The target was a YCII-related domain-containing protein with this sequence: MAYFVVTFGRGPRWSPDCPRRARDGWDEHAAFMDGLVRRGVVLLGGPLGDDVDEGPALVLVAADDAQAAASAFRGDPWHGTVLVTERVTRWTLWLGEPPAPA

The starting binder was a 115-residue nanobody: QVQLVESGGALVQPGGSLRLSCAASGFDIDLFPTRWYRQAPGKEREWVAGMGAGSDETSYEDSVKGRFTISRDDARNTVYLQMNSLKPEDTAVYYCNVVVDGDYWGQGTQVTVSS

This is the structural model for those sequences.
């Protein structure tokens, strides 16, 4: 078990004139991500920066390796469409404690 | 174990075409962004083209736009760089790159464009 920081950027179906939560498939995306939180796969997540509608998103993942961390999002209707995975980075936690699963 | 193996580099005349291949093992190529870089002798490695994870969205350095095309074959776990209208300035060692848990690079394949 390790921790990974997964960063998402804009995918090919990203619309720049739309609040994040109003984009097509938001309800299905949110339900998928909530499921990952309930299962303890995603520990934290949300948009980065001051513009929550247009900025990249970052998610903290508990997984055995980078492949497992990246593959966790394949069932998300936004994966490869509204969002794309930009980076998966192992994070060795030396300070603090990771959030407990929901 | 993550490995990348480039192939397809050759000597070609100006205006010619080549297709480079990058065969990946140890991970699924569609899960991570993939990129091509190149390095001419005595120069820094420069980004050439990129492809997003789980999508067909592509991006290119300005000097290769319209001439080079990056693509991915998920069944073969392979990334390609189709290079058309080659110029002497394209002469370099070409590398594919993926960031899985860190940066991974192949050993490179030499492209030489000369008359």
């Amino acid at each position: 078990m390790a921790y990974f920081v997964v960063t998402f950027g804009r995918g090919p179906r990203w619309s720049p004139d739309c609040p994040r939560r109003a984009r097509d498939g938001w309800d299905e995306h949110a339900a998928f991500m909530d499921g990952l939180v309930r299962r303890g796969v995603v520990l934290l997540g949300g948009p980065l920066g001051d513009d929550v509608d247009e900025g990249p998103a970052l998610v903290l993942v508990a997984a055995d390796d980078a492949q497992a961390a990246a593959s966790a999002f394949r069932g998300d209707p936004w994966h490869g469409t509204v969002l794309v995975t930009e980076r998966v980075t192992r994070w060795t936690l030396w300070l603090g404690e990771p959030p407990a699963p929901a | 174990q993550v490995q990348l193996v480039e192939s397809g580099g050759a000597l070609v005349q100006p205006g010619g075409s080549l297709r480079l291949s990058c065969a990946a093992s140890g991970f699924d190529i569609d899960l991570f962004p993939t990129r091509w870089y190149r390095q001419a002798p005595g120069k820094e490695r420069e980004w050439v083209a990129g492809m997003g994870a789980g999508s067909d969205e592509t991006s290119y350095e300005d000097s290769v736009k319209g001439r080079f095309t990056i693509s991915r074959d998920d069944a073969r776990n392979t990334v390609y760089l189709q290079m058309n209208s080659l110029k002497p300035e394209d002469t370099a060692v070409y590398y594919c790159n993926v960031v899985v848990d860190g940066d991974y690079w192949g050993q490179g394949t030499q492209v030489t464009v000369s008359s």

The site comprised a helical stretch of the target (A66, Q67, A70, S71 and R74), a strand running from V84 to R90, and loop residues P12 and G80. The nanobody's CDR1 lay mainly against the helix, CDR2 near the loops and the start of the strand, and CDR3 farther along the strand. Residues are numbered sequentially along each chain, without an antibody numbering scheme.

No structure or outcome described here was measured; all were computed. Each round made replacements in the reference, meaning the best binder so far, which was initially the starting design.

## Round 1: positions 31, 32 and 99

The first replacements were L31→K, F32→V and V99→T. L31 had rested on target Q67, A70, S71 and R74, F32 on A66, Q67, A70 and V88, and V99 had grazed R87. With these changes, the predicted association deteriorated sharply.

The variant could not be placed confidently on the target. Lysine may have been repelled by target R74, and valine may have been too small to cover the phenylalanine's patch, but their effects were not separated.

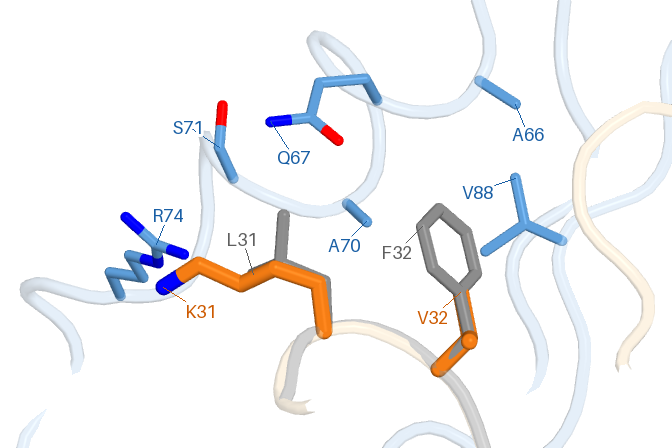
L31→K and F32→V, overlaid on the earlier pose near target A66, Q67, A70, S71, R74 and V88, with old side chains gray, new ones orange and target residues blue. Throughout, dashed lines are the polar contacts of just the one model drawn; a bond that most other predictions lack is treated as absent in the text.

## Round 2: positions 28, 55 and 101

This round combined D28→Q, S55→R and D101→E. D28 had hydrogen-bonded to target Q67 and formed a salt bridge with R74, S55 had touched P12 and G80, and D101 had hydrogen-bonded to the backbone of R90. Against the reference, the combination greatly lowered predicted affinity.

No reliable pose emerged. The lost charge at 28, the bulk at 55 or the longer acid at 101 could each have contributed.

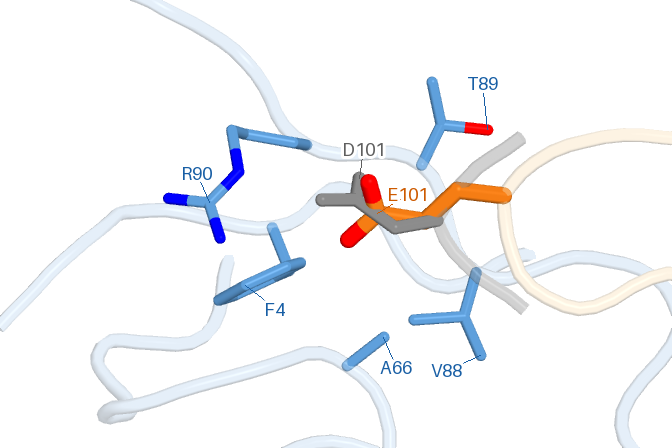
D101→E beside target F4, A66, V88, T89 and R90.

## Round 3: positions 30 and 33

D30→E lengthened an acid paired with target R74, and P33→Q replaced a proline lying against E86. The variant probably bound less strongly, according to the prediction.

Its position on the target was uncertain. Both new side chains were longer and more flexible, which may have loosened the fit of CDR1.

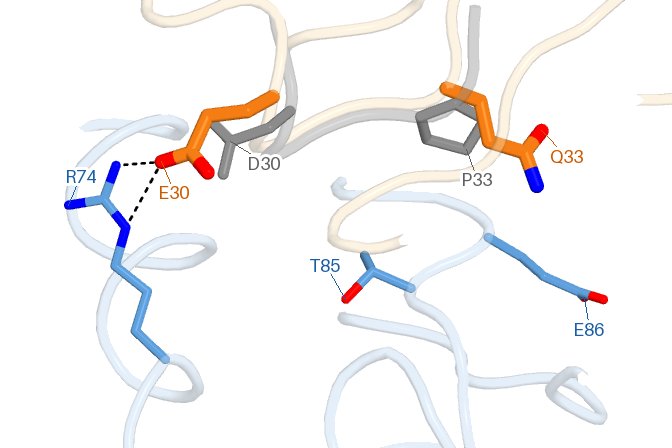
P33→Q and D30→E near target R74, T85 and E86.

## Round 4: positions 27 and 55

F27→I changed a residue that only brushed target Q67, and S55→T added a methyl group beside P12 and G80. Bearing both replacements, the binder was predicted to bind more strongly, and it became the reference.

I27 remained marginal, while T55 kept the serine's contacts and also reached target V84. Binder D101 gained a backbone-to-backbone hydrogen bond with target V88. The extra methyl plausibly suited the nonpolar valine, although neither replacement was tested alone.

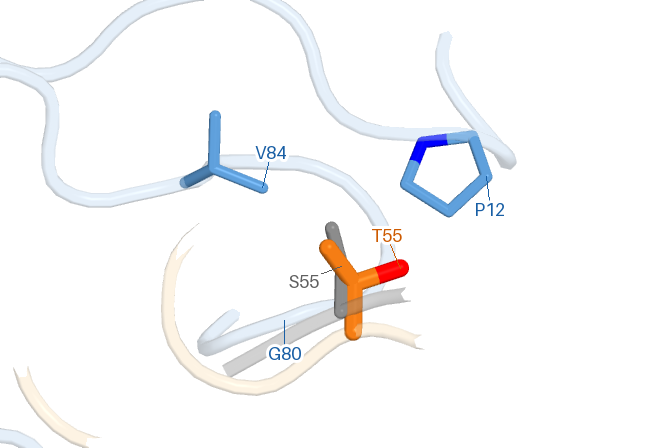
S55→T beside target P12, G80 and V84.

## Round 5: positions 27, 55 and 99

I27→F and T55→S restored the original residues, alongside V99→L. I27 had skimmed target Q67, T55 had met P12, G80 and V84, and V99 had lightly touched E86 and R87. With these replacements, the modelled association weakened.

L99 settled against target R87, but S55 fell short of V84 and the binder lost its D101 bond to V88. Undoing round 4 may have cost more than any benefit from leucine.

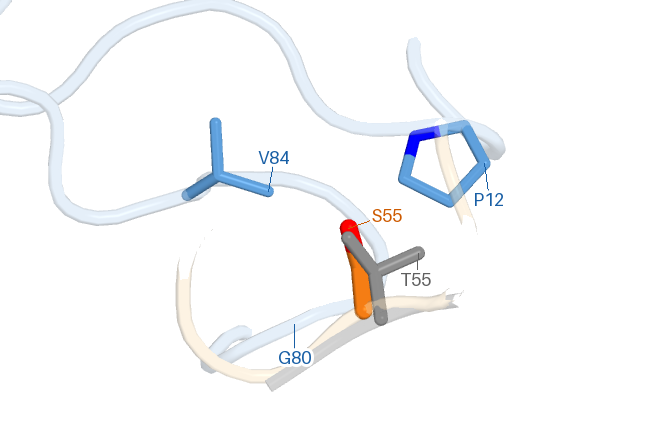
T55→S beside target P12, G80 and V84.

## Round 6: positions 28 and 101

D28→L and D101→T removed two negative charges. D28 had engaged target Q67 and R74, while D101 had bonded to the backbones of V88 and R90 and lain against T89 and R90. Relative to the reference, the pair reduced computed affinity severely.

No dependable complex was obtained. Disturbing polar attachments to both the helix and the strand was a plausible cause.

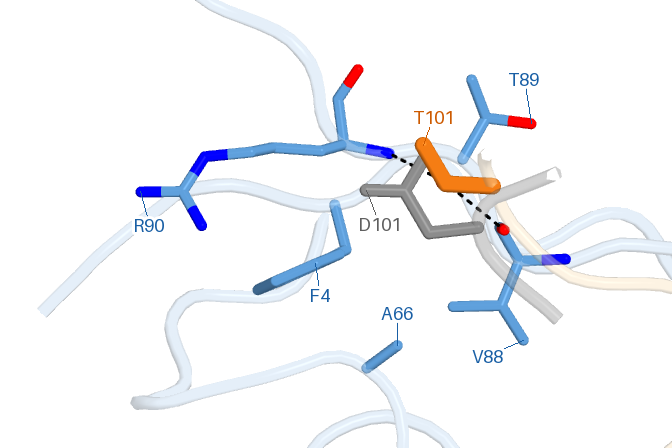
D101→T near target F4, A66, V88, T89 and R90.

## Round 7: positions 52 and 53

G52→P and A53→G altered neighbors in CDR2. G52 had made no lasting target contact, and A53 had rested on target T85. The variant was expected to bind less strongly.

P52 reached target V84, and G53 formed a backbone hydrogen bond with T85. However, binder T55 left target P12, and D101 lost its bond to V88. Moving the flexible glycine and adding a rigid proline may have shifted how the binder sat.

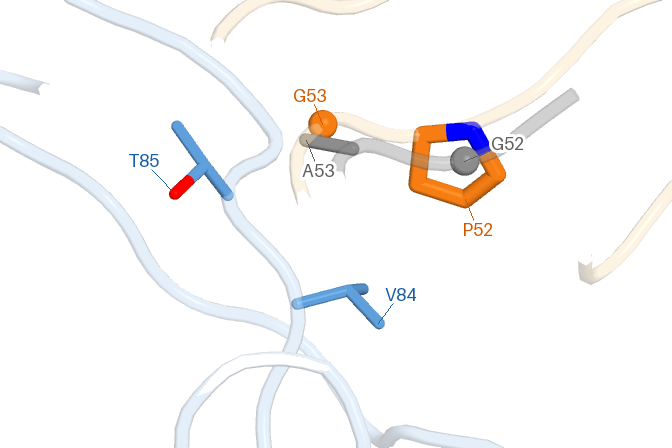
A53→G and G52→P beside target V84 and T85.

## Round 8: positions 31 and 32

L31→W and F32→W enlarged the two residues covering the target helix from A66 to R74, with F32 also reaching V88. Carrying both tryptophans, the binder was predicted to bind far less strongly.

The prediction gave no convincing pose. Two large rings may have crowded a surface that leucine and phenylalanine already covered.

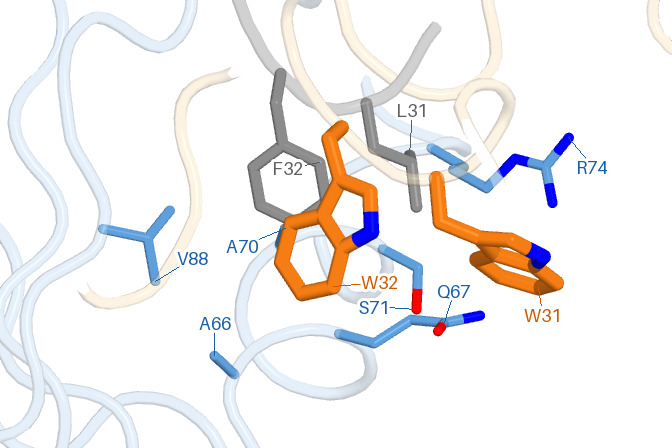
L31→W and F32→W near target A66, Q67, A70, S71, R74 and V88.

## Round 9: positions 27, 55 and 100

The reversions I27→F and T55→S returned, this time with V100→L. I27 had grazed target Q67, T55 had contacted P12, G80 and V84, and V100 had just reached A66 and V88. With this set, the computed association deteriorated greatly.

The binding arrangement was unresolved. The same reversions had allowed a pose in round 5, so suspicion fell on L100, which branches farther from the backbone than valine and may have fitted poorly.

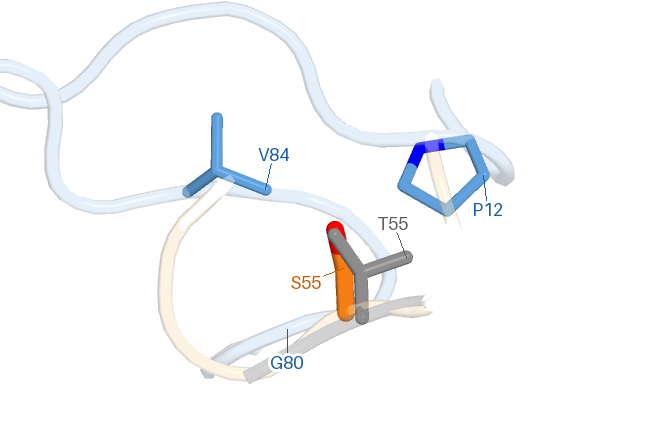
T55→S near target P12, G80 and V84.

## Round 10: positions 31, 33 and 57

L31→N, P33→L and E57→Y changed the residues lying on the target's helix, E86 and P12, respectively. With the reference as the baseline, they lowered predicted affinity by a wide margin.

The variant found no well-defined position. Polar asparagine may have been a poor substitute for leucine against target A70, but the other replacements could equally have been responsible.

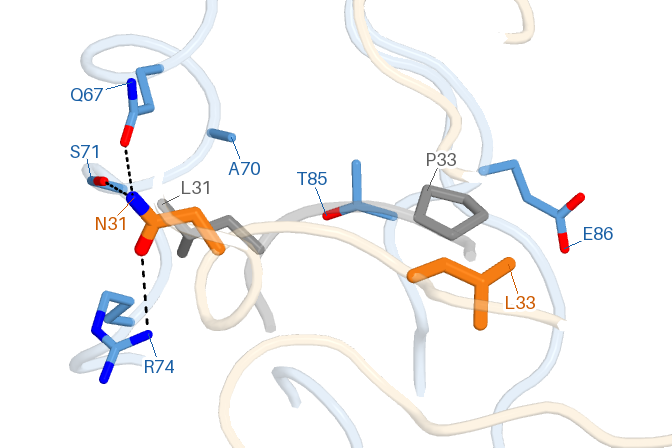
L31→N and P33→L near target Q67, A70, S71, R74, T85 and E86.

## Round 11: position 101

D101→T was now made alone. The aspartate had lain along target T89 and R90, bonding to the V88 and R90 backbones. This variant was predicted to bind much less strongly.

Again no pose could be trusted, so this replacement was enough to reproduce the setback of round 6. Aspartate's carboxylate can accept hydrogen bonds from backbone amides and complement nearby arginines, roles that neutral threonine probably filled less well.

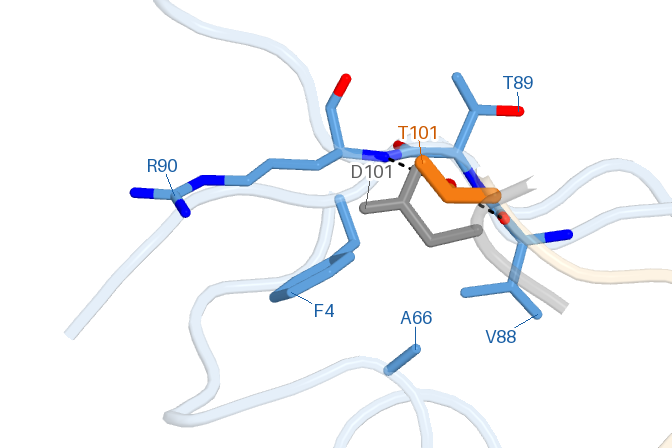
D101→T alongside target F4, A66, V88, T89 and R90.

## Round 12: positions 52, 99 and 100

G52→P was combined with V99→P and V100→I. G52 had lacked a steady partner, V99 had brushed target E86 and R87, and V100 had brushed A66 and V88. Bearing all three, the binder bound more strongly in the model and became the reference.

P52 lay against target V84. P99 rested on R87 and made a backbone-to-backbone hydrogen bond with V88, while I100 only skimmed A66, R87 and V88. Binder P33 additionally reached target T85, and the D101 backbone bonded to R87, although L31 left Q67 and T55 left V84.

Proline restricts backbone motion and may have held CDR3 in a shape suited to the target strand. No single replacement could be credited, but P52 was evidently tolerated with A53 retained.

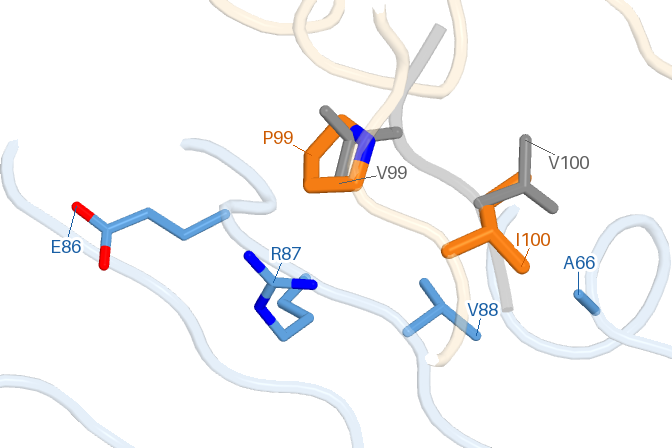
V99→P and V100→I beside target A66, E86, R87 and V88.

## Round 13: position 33

P33→H replaced the proline resting on target T85 and E86. With histidine there, the predicted association held about steady, and the reference was kept.

H33 gave up that packing for a hydrogen bond to target E86. The two kinds of contact appeared to be of similar value.

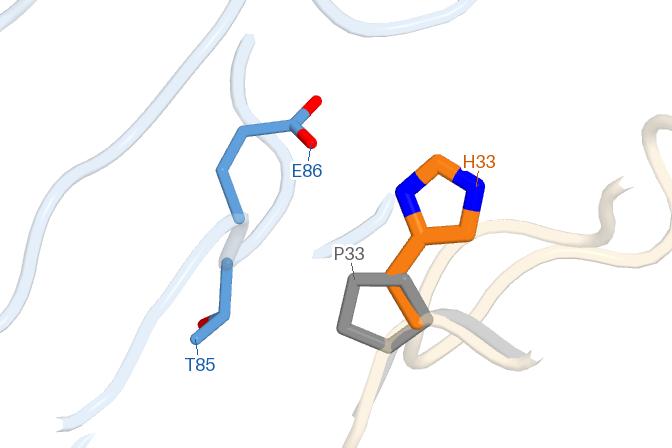
P33→H beside target T85 and E86.

## Round 14: position 101

D101→T was repeated in the updated reference, where the aspartate hydrogen-bonded with target R87, V88 and R90. Against this baseline, it lowered computed affinity sharply.

This time a pose was obtained. T101 kept the bonds to the V88 and R90 backbones and leaned on R90, but the bond to R87 disappeared. So modest a change in contacts suggested that the missing negative charge also mattered in this arginine-rich stretch.

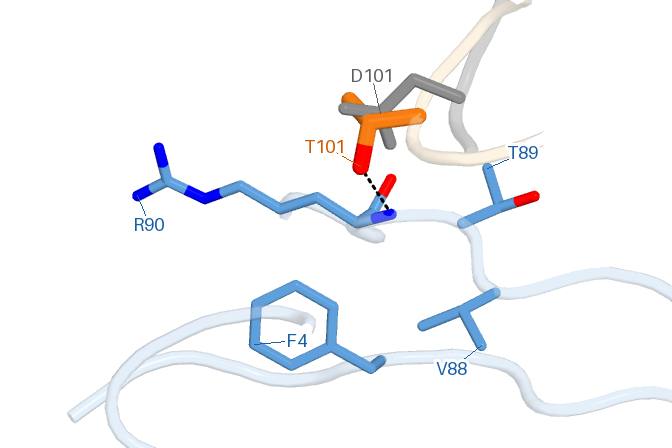
D101→T beside target F4, V88, T89 and R90.

## Round 15: positions 33 and 101

P33→H and D101→T were paired, altering the packing on target T85 and E86 and the residue bonded to R87, V88 and R90. The prediction was that this variant probably bound far less strongly.

H33 bonded to target E86, and T101 again held V88 and R90 but not R87. Since histidine alone had been neutral, the loss most likely came from threonine.

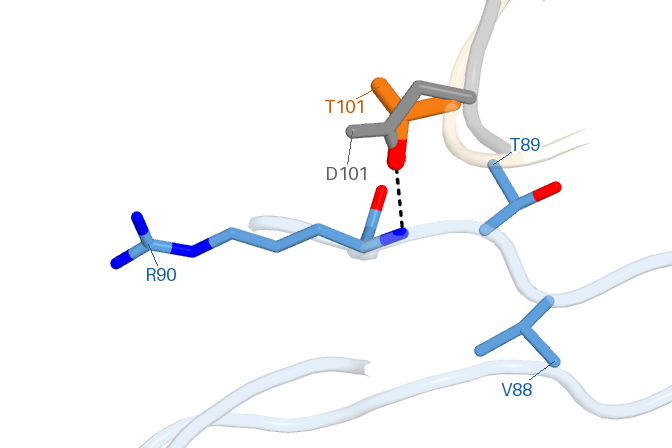
D101→T beside target V88, T89 and R90.

## Round 16: position 28

D28→L was made alone, replacing the acid that hydrogen-bonded to target Q67 and paired with R74. Bearing leucine, the binder was expected to bind less strongly.

L28 preserved the backbone bond and packing with target Q67 but lost the side-chain bond and the salt bridge. Binder L31 and F32 both came into contact with Q67, apparently without making up for those polar interactions.

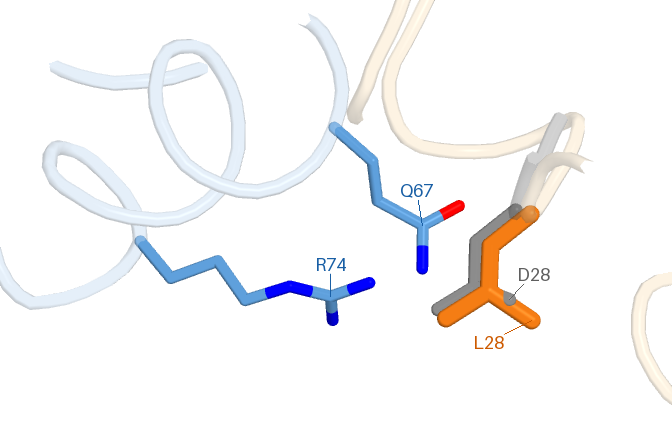
D28→L beside target Q67 and R74.

## Round 17: positions 28 and 33

D28→L was joined by P33→H, changing the partners of target Q67 and R74 and of T85 and E86. With both, the modelled association stayed roughly level, and the reference was retained.

L28 again lacked the salt bridge, H33 bonded to target E86, and binder L31 touched Q67. These contacts did not explain why a neutral replacement should offset an unfavorable one. The cost of losing D28 therefore seemed to depend on context.

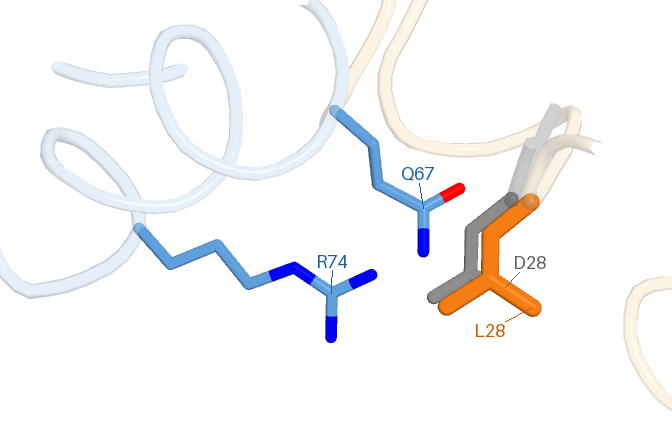
D28→L near target Q67 and R74.

## Round 18: position 102

G102→D placed an acid at a CDR3 position with no persistent target contact. Compared with the reference, it raised predicted affinity and was carried forward.

D102 made no lasting contact either, so direct interactions did not account for the gain. It may have stiffened the loop or added longer-range attraction to target R87 and R90.

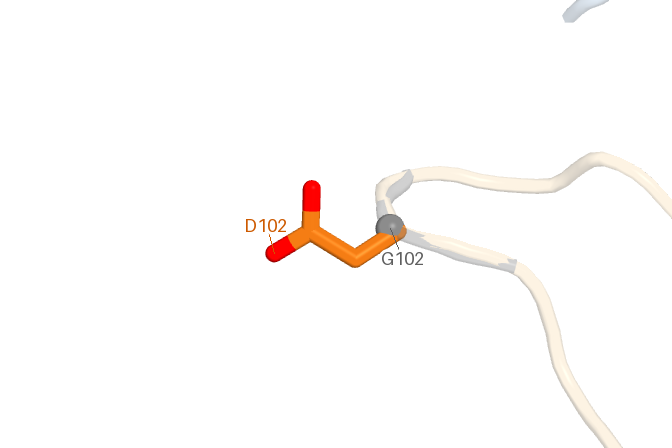
G102→D, with no target residue close enough to be drawn.

## The resulting design

The best design overall carried F27→I, G52→P, S55→T, V99→P, V100→I and G102→D. It was predicted to bind far better than the start, with moderate confidence in the modelled interface.

Its sequence was: QVQLVESGGALVQPGGSLRLSCAASGIDIDLFPTRWYRQAPGKEREWVAGMPAGTDETSYEDSVKGRFTISRDDARNTVYLQMNSLKPEDTAVYYCNVPIDDDYWGQGTQVTVSS

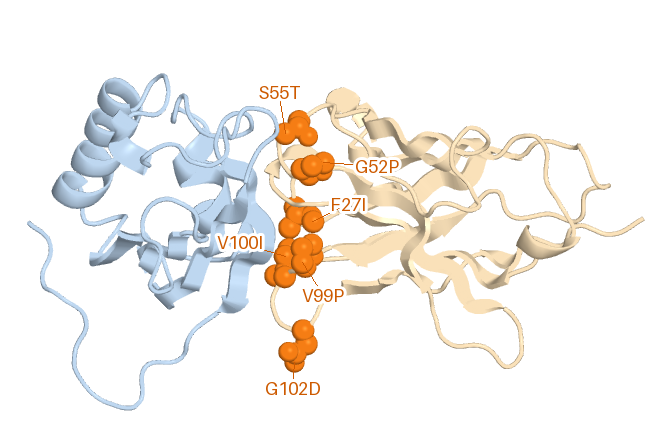
The whole final complex, with the target pale blue, the binder pale orange and side chains that differ from the start as orange spheres.

## What the predictions favored

Along the target strand, the predictions favored backbone hydrogen bonds to V88 from binder P99 and D101, with acidic residues near target R87 and R90. Aspartate at 101 was the clearest requirement, since every variant with threonine there fared far worse. Aspartate also helped at 102, and binder D103 formed a salt bridge with target R87 in the final model. Binder R35 remained near that same arginine, a possible repulsion that was never tested.

At the helix, the favored arrangement paired binder D28 and D30 with target R74, while L31 and F32 supplied nonpolar cover around A70. Position 33 accepted proline or histidine against target E86. In CDR2, compact P52, A53 and T55 met target V84, T85 and the P12 and G80 loops, with E57 also on P12.

The predictions chiefly warned against threonine at 101 and, less consistently, leucine at 28. Evidence from combined replacements also argued against leucine at 100, glycine at 53, and making positions 31 and 32 much bulkier, smaller or more polar.